Client: How does a nanobody grip a site where greasy valines and alanines sit among charged side chains, across helices, a strand and a loop? The target is a DUF3459 domain-containing protein.

Target sequence: HVEINAAEEFDDPGSVYSFYKKLIAMRHNNATIATGEWNLVAADSEQVYSFTRTSGDDTILVIVNLTDRTAQVPAEVAQLLEDGVGESQVLLSTYDAVHSVKSVARGELARWEGVMIQL

Starting nanobody: QVQLQESGGGLVQAGGSLRLSCAASGTISSDYLDGWYRQAPGKQREWVAGITVRGFTLYADFVKGRFTISRDNAKNTVFLQMNSLKPEDTAVYYCNRESIYDDGSTGPWGKGTQVTVSS

A model of the two together, with the target as the first chain:
């Protein structure tokens, strides 16, 4: 994980810290986020931290670029998005949902970009 | 230049359904993201849903499974099926076809189609 300077990141709405705070808050209202089985995805990626939370057929995918430069969406993550046939829903994004939809479509994440997707 | 024409809006009671259509002209390409935006009086335009040529979809968080975006490539038409409508869904709805490589969502915007949900 990238070390975050709390004072600097606290005031930056695009920060990884802000993304994780919101993700933690969502656990109170989403059983899959709170209690779903956690699985690391693309563990060998040096830039992208990715995991899923799964409860029954309900899967939430989280993808975070932990670096200050553009990162490729790892192949294993891209495969999950392809396999998520049907309606995917952006639940949380560091920038905004349109930015994240385009990032996913291009296969690239901007610096510090986090996205949470209901598969 | 691509021309987009929205239709299908109207007045509906809360809990009801509407289906919006977006007839498009021009080339179908994997370099584009088709989508729907909405704008309520006094508010900023906000993204609702997006779909790629291959049919990969993503939705804004507030949709919560109530809306479904789809496309018919043979007719170059994009649809938004809206179910379980709430008064807060009242807005002018716009469709858009935009490059996945461009920043943001910019005009020109057409007239859109008005959706009004009564309580």
């Amino acid at each position: 994980h990238v070390e975050i300077n709390a004072a600097e990141e606290f005031d930056d709405p695009g920060s990884v810290y802000s993304f994780y705070k919101k993700l933690i808050a969502m656990r109170h209202n989403n059983a899959t986020i709170a209690t779903g089985e956690w699985n690391l995805v693309a563990a060998d990626s040096e830039q992208v931290y990715s995991f899923t939370r799964t409860s029954g057929d309900d899967t939430i995918l989280v993808i975070v670029n932990l670096t200050d430069r553009t990162a490729q969406v790892p192949a294993e993550v891209a495969q999950l998005l392809e396999d998520g046939v049907g309606e995917s829903q952006v639940l949380l994004s560091t920038y905004d949902a349109v930015h994240s939809v385009k990032s996913v479509a291009r296969g690239e994440l901007a610096r510090w970009e986090g996205v949470m997707i209901q598969l | 230049q691509v021309q987009l024409q929205e239709s299908g809006g109207g007045l509906v009671q809360a809990g009801g359904s509407l289906r919006l259509s977006c007839a498009a002209s021009g080339t179908i390409s994997s370099d584009y993201l088709d989508g729907w935006y909405r704008q309520a009086p006094g508010k900023q335009r906000e993204w609702v849903a997006g779909i790629t040529v291959r049919g990969f979809t993503l939705y804004a968080d507030f949709v919560k499974g109530r809306f479904t975006i789809s496309r018919d490539n043979a007719k170059n038409t994009v649809f938004l099926q809206m179910n379980s409508l709430k008064p807060e869904d009242t807005a002018v709805y716009y469709c858009n076809r935009e490059s996945i490589y461009d920043d943001g969502s910019t005009g020109p915007w057409g007239k859109g189609t008005q959706v009004t949900v009564s309580s």

Consultant: It has to cover nonpolar surface without leaving polar groups short of partners. Every structure and binding effect here is inferred by computation rather than observed. Numbering runs sequentially along each chain, not by an antibody scheme. Each swap alters the binder, and each mutant is compared with the baseline, the best design so far.

Client: In CDR2, Tyr59 rests on target Gln89 and shares a backbone hydrogen bond with Val90. What does Tyr59→Phe predict for target engagement?

Consultant: Probably no change, so the baseline stays. Phe59 keeps the Gln89 contact, though not the bond, and the hydroxyl appears dispensable.

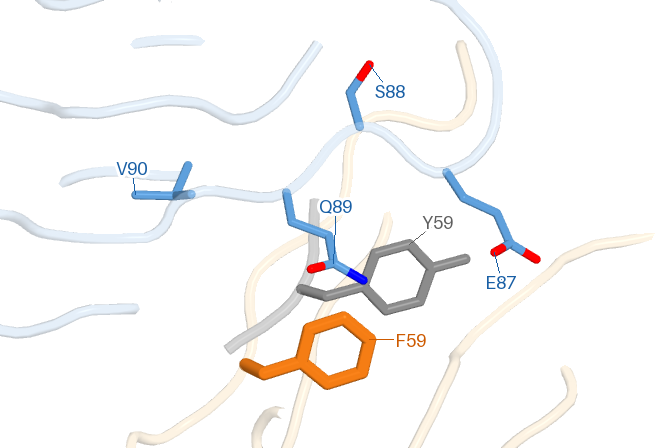
Tyr59→Phe beside target Gln89 and Val90, with the old side chain gray, the new one orange and target residues blue. In every panel, a dashed line is a polar contact in that particular model; the text follows the consensus of the predictions, so the two can differ.

Client: In CDR3, Ser99 bonds through its backbone to target Lys102, while Ile100 touches Ala105 and Arg106. Would Ser99→Leu with Ile100→Leu make a stronger or weaker candidate?

Consultant: Neither; it is predicted to be equivalent, and is not kept. Both positions retain their backbone hydrogen bonds, and Leu100 leans on target Lys102 instead. Other contacts shift, with binder Asp102 losing its bond to that lysine.

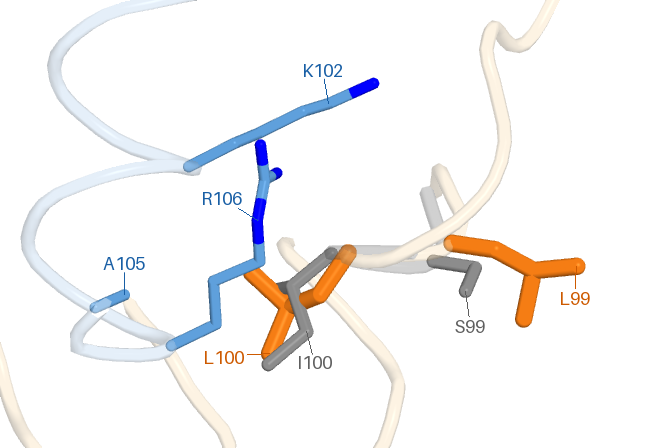
Ser99→Leu and Ile100→Leu with target Lys102, Ala105 and Arg106.

Client: Ile100 also bonds through its backbone to target Arg106. Does the Ile100→Glu mutant bind more tightly than the baseline?

Consultant: No, far less tightly by prediction, and no reliable pose emerges. Despite the positive charges nearby, this spot may need a nonpolar side chain.

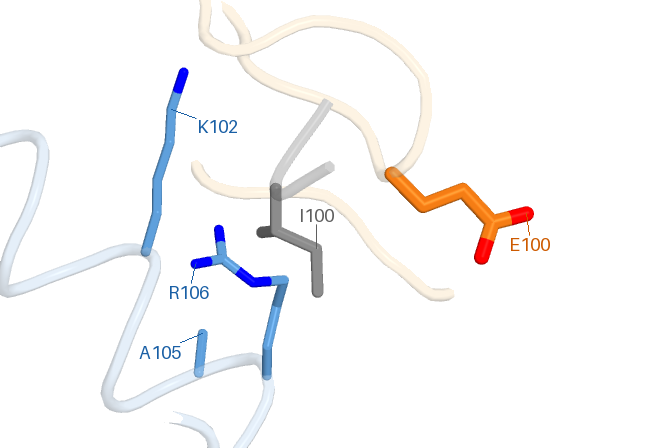
Ile100→Glu laid onto the baseline's pose, near target Lys102, Ala105 and Arg106.

Client: Leu33 in CDR1 lies against target Val101. What do you expect from Leu33→Ile?

Consultant: Probably unchanged engagement, so Leu33 stays. Isoleucine still meets Val101, and its similar bulk seems sufficient, although binder Ser99 loses its bond to target Lys102.

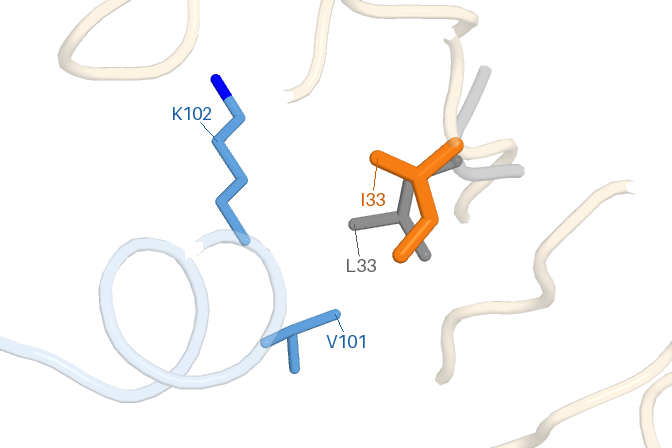
Leu33→Ile with target Val101 and Lys102.

Client: Phe56 in CDR2 touches target Leu81 and Val104, and Tyr59 meets Gln89 and Val90. Would Phe56→Leu with Tyr59→Phe be stronger or weaker?

Consultant: Stronger, the prediction suggests, and both swaps enter the baseline. Leu56 settles against target Ser88, Val90 and Val104, while Phe59 stays on Gln89. Since Tyr59→Phe alone is neutral, leucine probably supplies the gain, perhaps fitting where a rigid ring cannot.

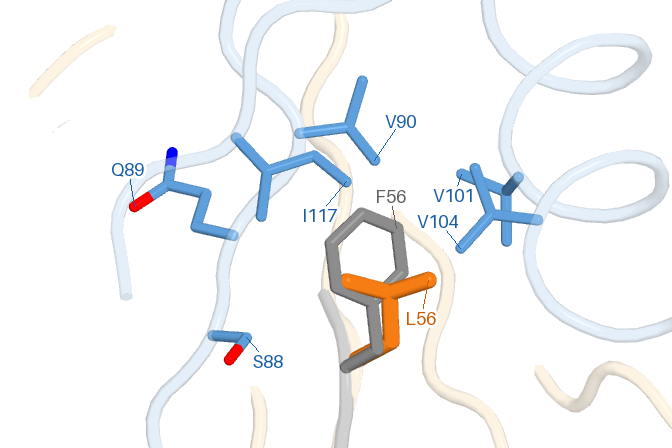
Phe56→Leu, with the old binder laid onto the new pose, among target Ser88, Val90, Val101, Val104 and Ile117.

Client: Gly55 in CDR2 only grazes target Gly86, Glu87 and Ser88. Does Gly55→Arg tighten binding?

Consultant: Yes, predicted binding is far tighter, and this becomes the baseline. Arg55 lies along target Glu87 and pairs backbone to backbone with Ser88, while binder Leu58 gains contact with target Val98. A positive side chain plausibly suits the acidic Glu87, though no salt bridge is modelled.

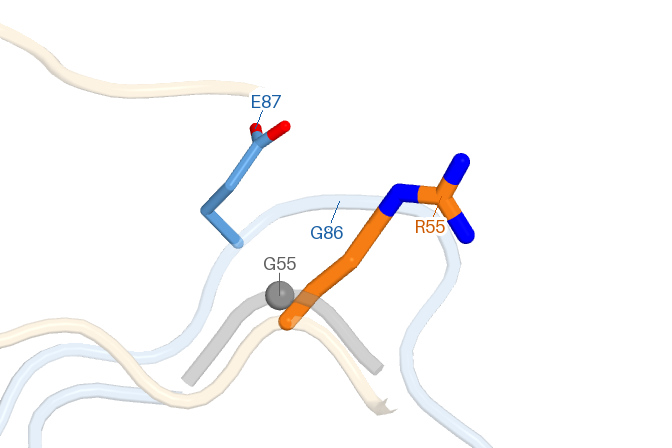
Gly55→Arg with target Gly86 and Glu87.

Client: Leu33 now touches target Val101 and Lys102. Predict the consequence of Leu33→Ala.

Consultant: Probably much weaker engagement. Ala33 holds no lasting contact with the target, presumably because a methyl group cannot reach the helix as leucine and isoleucine do.

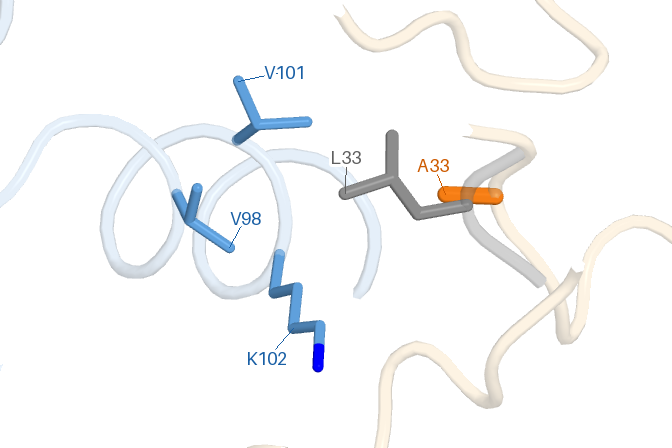
Leu33→Ala with target Val98, Val101 and Lys102.

Client: Leu56 now nestles among target Ser88, Val90, Val101, Val104 and Ile117. Would Leu56→Thr be a stronger or weaker candidate?

Consultant: Much weaker, as modelled. Thr56 hydrogen-bonds to Ser88 but gives up the nonpolar contacts, and binder Thr57 comes off target Glu87. The new bond seems poor payment for vacating a greasy pocket.

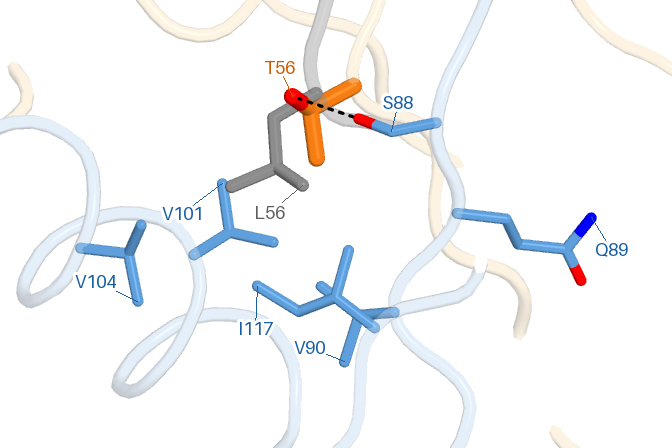
Leu56→Thr among target Ser88, Val90, Val101, Val104 and Ile117.

Client: Thr52 in CDR2 just brushes target Val101 and Ala105. Does the Thr52→Leu mutant bind more tightly?

Consultant: No, it is expected to bind far less tightly. Leu52 does press on both residues, while binder Leu56 gains target Gln89 and binder Thr57 loses its packing against Glu87. The contacts hardly explain so large a drop; the extra bulk may strain the loop.

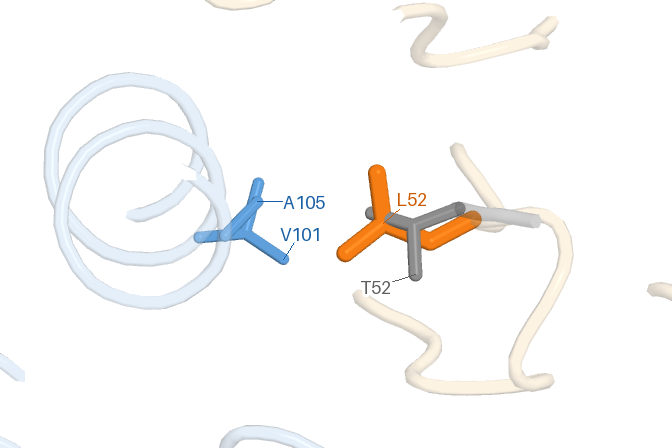
Thr52→Leu with target Val101 and Ala105.

Client: Arg55 lies on target Glu87 and bonds to the Ser88 backbone. What is the forecast for Arg55→Glu?

Consultant: Probably much weaker engagement. Glu55 keeps both contacts, so the likely cause is charge, with one carboxylate now beside another.

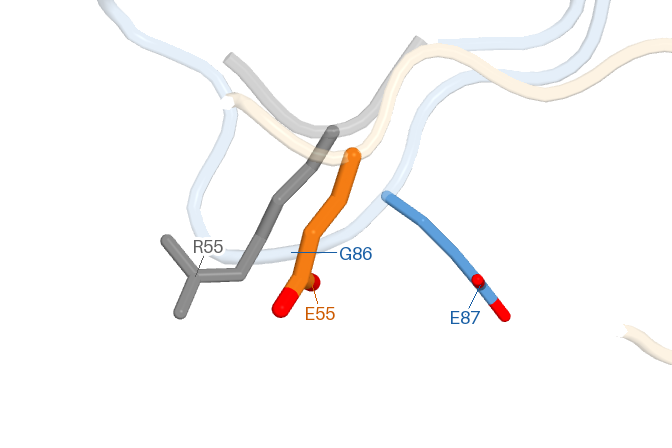
Arg55→Glu with target Gly86 and Glu87.

Client: Thr57 in CDR2 touches target Glu87, pairs its backbone with Ser88 and Val90, and offers its hydroxyl to the Ser88 backbone. Is Thr57→Val stronger or weaker?

Consultant: Neither; the predictions are about level, and Thr57 stays. Valine preserves the backbone pairing and rests on target Glu87 and Gln89. The hydroxyl's bond appears replaceable when the branched shape remains.

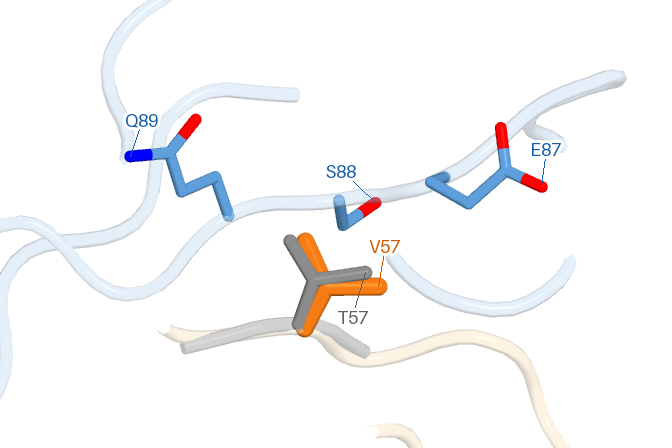
Thr57→Val with target Glu87, Ser88 and Gln89.

Client: Back at Arg55, against target Glu87 and Ser88, does Arg55→Tyr give tighter binding?

Consultant: No, computed binding is weaker. Tyr55 makes the same contacts, which again points to charge: beside Glu87, positive arginine fares best, neutral tyrosine worse and negative glutamate far worse.

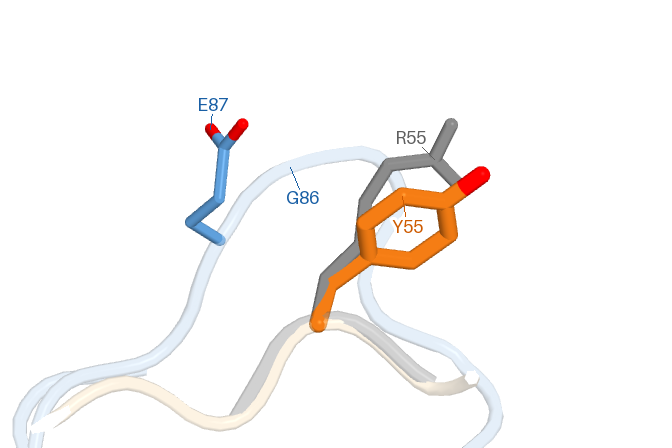
Arg55→Tyr with target Gly86 and Glu87.

Client: Leu56 fills the pocket around target Val90, Val104 and Ile117. Predict the effect of Leu56→His.

Consultant: Probably much weaker engagement. The pose shifts, leaving His56 just skimming target Leu81 and Glu82. Contacts appear elsewhere, but binder Arg55 loses its hold on target Glu87 and Ser88. A polar ring seems ill suited to this pocket.

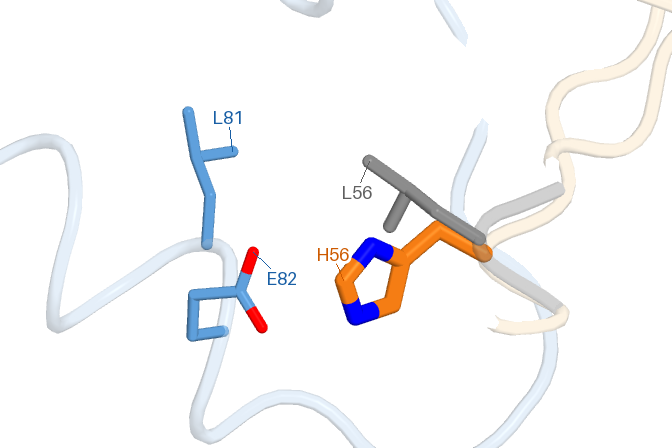
Leu56→His, with the old binder laid onto the new pose, near target Leu81 and Glu82.

Client: Ile100 currently sits against target Lys102, Ala105 and Arg106. Would Ile100→His make a stronger or weaker candidate?

Consultant: Far weaker, by prediction. His100 finds no stable contact, and binder Asp102 loses its bond to target Lys102. With leucine tolerated and glutamate not, the position seems to need an aliphatic group against the alanine and the hydrocarbon stems of lysine and arginine.

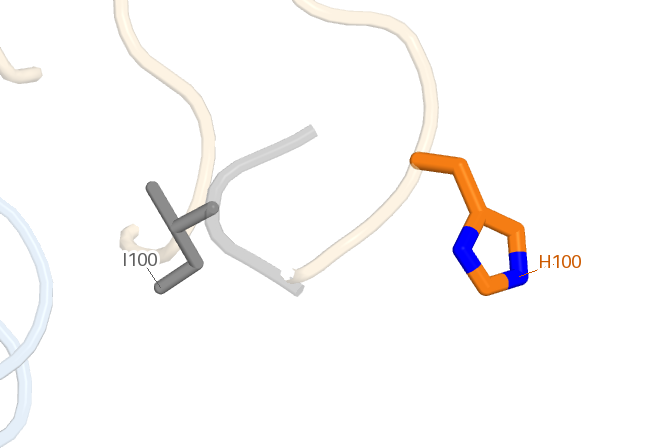
Ile100→His, with the old binder laid onto the new pose and no target residue close enough to draw.

Client: Thr57 leans on target Glu87 while bonding to Ser88 and Val90. Does the Thr57→Ser mutant bind more tightly?

Consultant: No, less tightly in the model. Serine retains the hydrogen bonds but loses the packing against Glu87. Since valine is tolerated, threonine's methyl probably matters more than its hydroxyl.

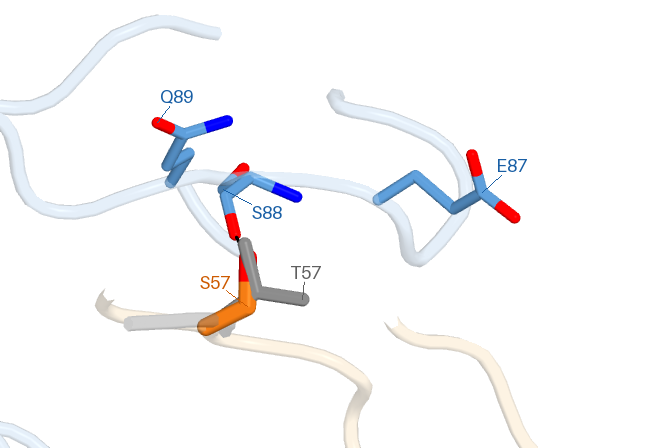
Thr57→Ser with target Glu87, Ser88 and Gln89.

Client: Ile51 in CDR2 scarcely reaches target Glu87. What should Ile51→Leu do to engagement?

Consultant: It is predicted to weaken it greatly. Leu51 makes the same glancing contact, so the interface offers no explanation.

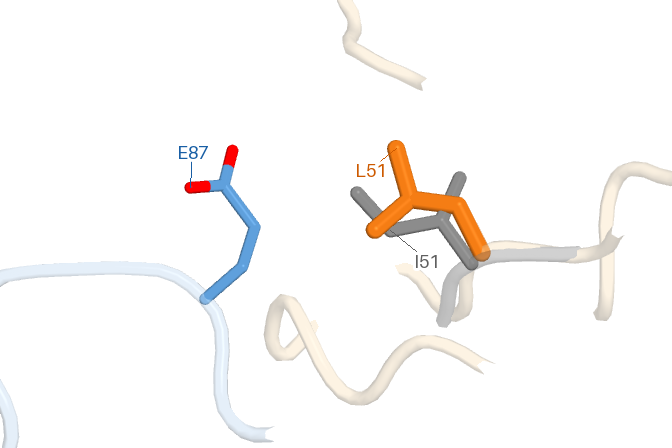
Ile51→Leu with target Glu87.

Client: From that same slight contact with target Glu87, would Ile51→Asn be stronger or weaker?

Consultant: Weaker, as computed, though less severely than with leucine. Asn51 has no persistent target contact. Isoleucine's particular shape may support CDR2 from within, since greasiness alone would favor leucine over asparagine.

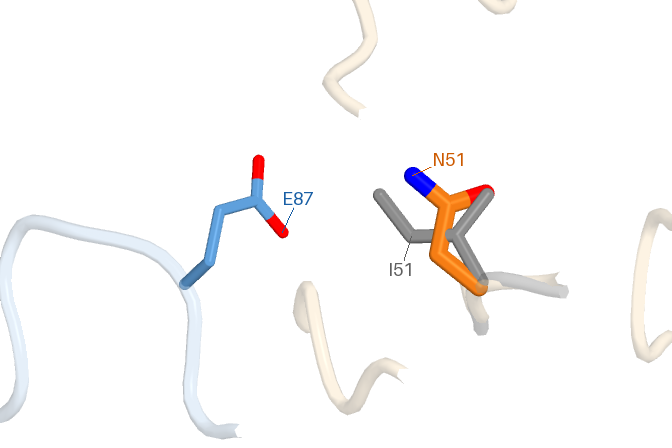
Ile51→Asn with target Glu87.

Client: Leu58 in CDR2 covers target Ala97, Val98 and Val101. Does the Leu58→Ala mutant bind more tightly than the baseline?

Consultant: Yes, more tightly by prediction, and the swap is kept. Ala58 touches target Val90, Ala97 and Val101. Binder Trp47 gains contact with target Ala97, binder Lys64 bonds to the target Leu91 backbone, and binder Gly104 bonds to target Lys102, although Leu56 slips off Val90. The smaller side chain may let the surfaces settle closer.

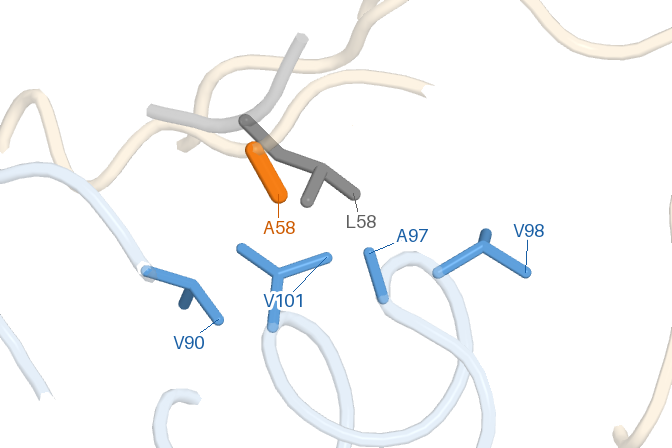
Leu58→Ala with target Val90, Ala97, Val98 and Val101.

Client: Which design comes out best overall?

Consultant: The one carrying Gly55→Arg, Phe56→Leu, Leu58→Ala and Tyr59→Phe. It is predicted to bind far better than the start, with a confidently modelled interface.

Final nanobody: QVQLQESGGGLVQAGGSLRLSCAASGTISSDYLDGWYRQAPGKQREWVAGITVRRLTAFADFVKGRFTISRDNAKNTVFLQMNSLKPEDTAVYYCNRESIYDDGSTGPWGKGTQVTVSS

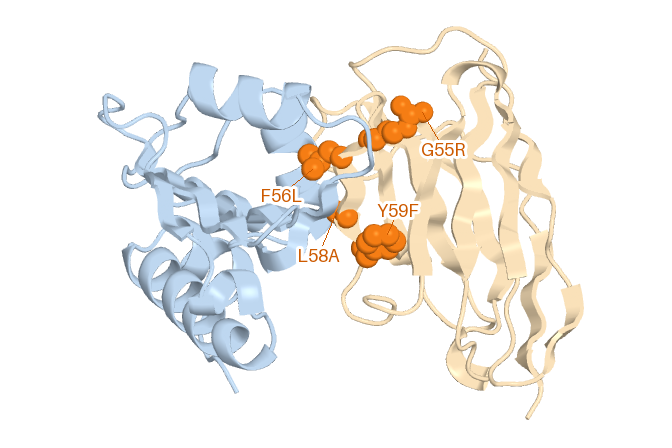
The whole final complex, with the target pale blue, the binder pale orange and side chains that differ from the start as orange spheres.

Client: So what does this target want from a binder?

Consultant: The predictions favor a CDR2 whose backbone pairs with target Ser88 and Val90. Along it, they favor positive arginine at 55 beside target Glu87, leucine at 56 in the nonpolar pocket, branched threonine or valine at 57, and small alanine at 58. Either phenylalanine or tyrosine serves at 59.

Against the target helix, they favor leucine or isoleucine at binder positions 33 and 100. Framework Trp47 adds nonpolar contact, and binder Arg54 and Glu98 form modelled salt bridges with target Glu82 and Lys102 respectively, though no swap tests those three.

They disfavor polar replacements at binder positions 56 and 100, negative charge at 55, trimming 33 or 57, enlarging Thr52 to leucine, and disturbing Ile51 even though it hardly meets the target.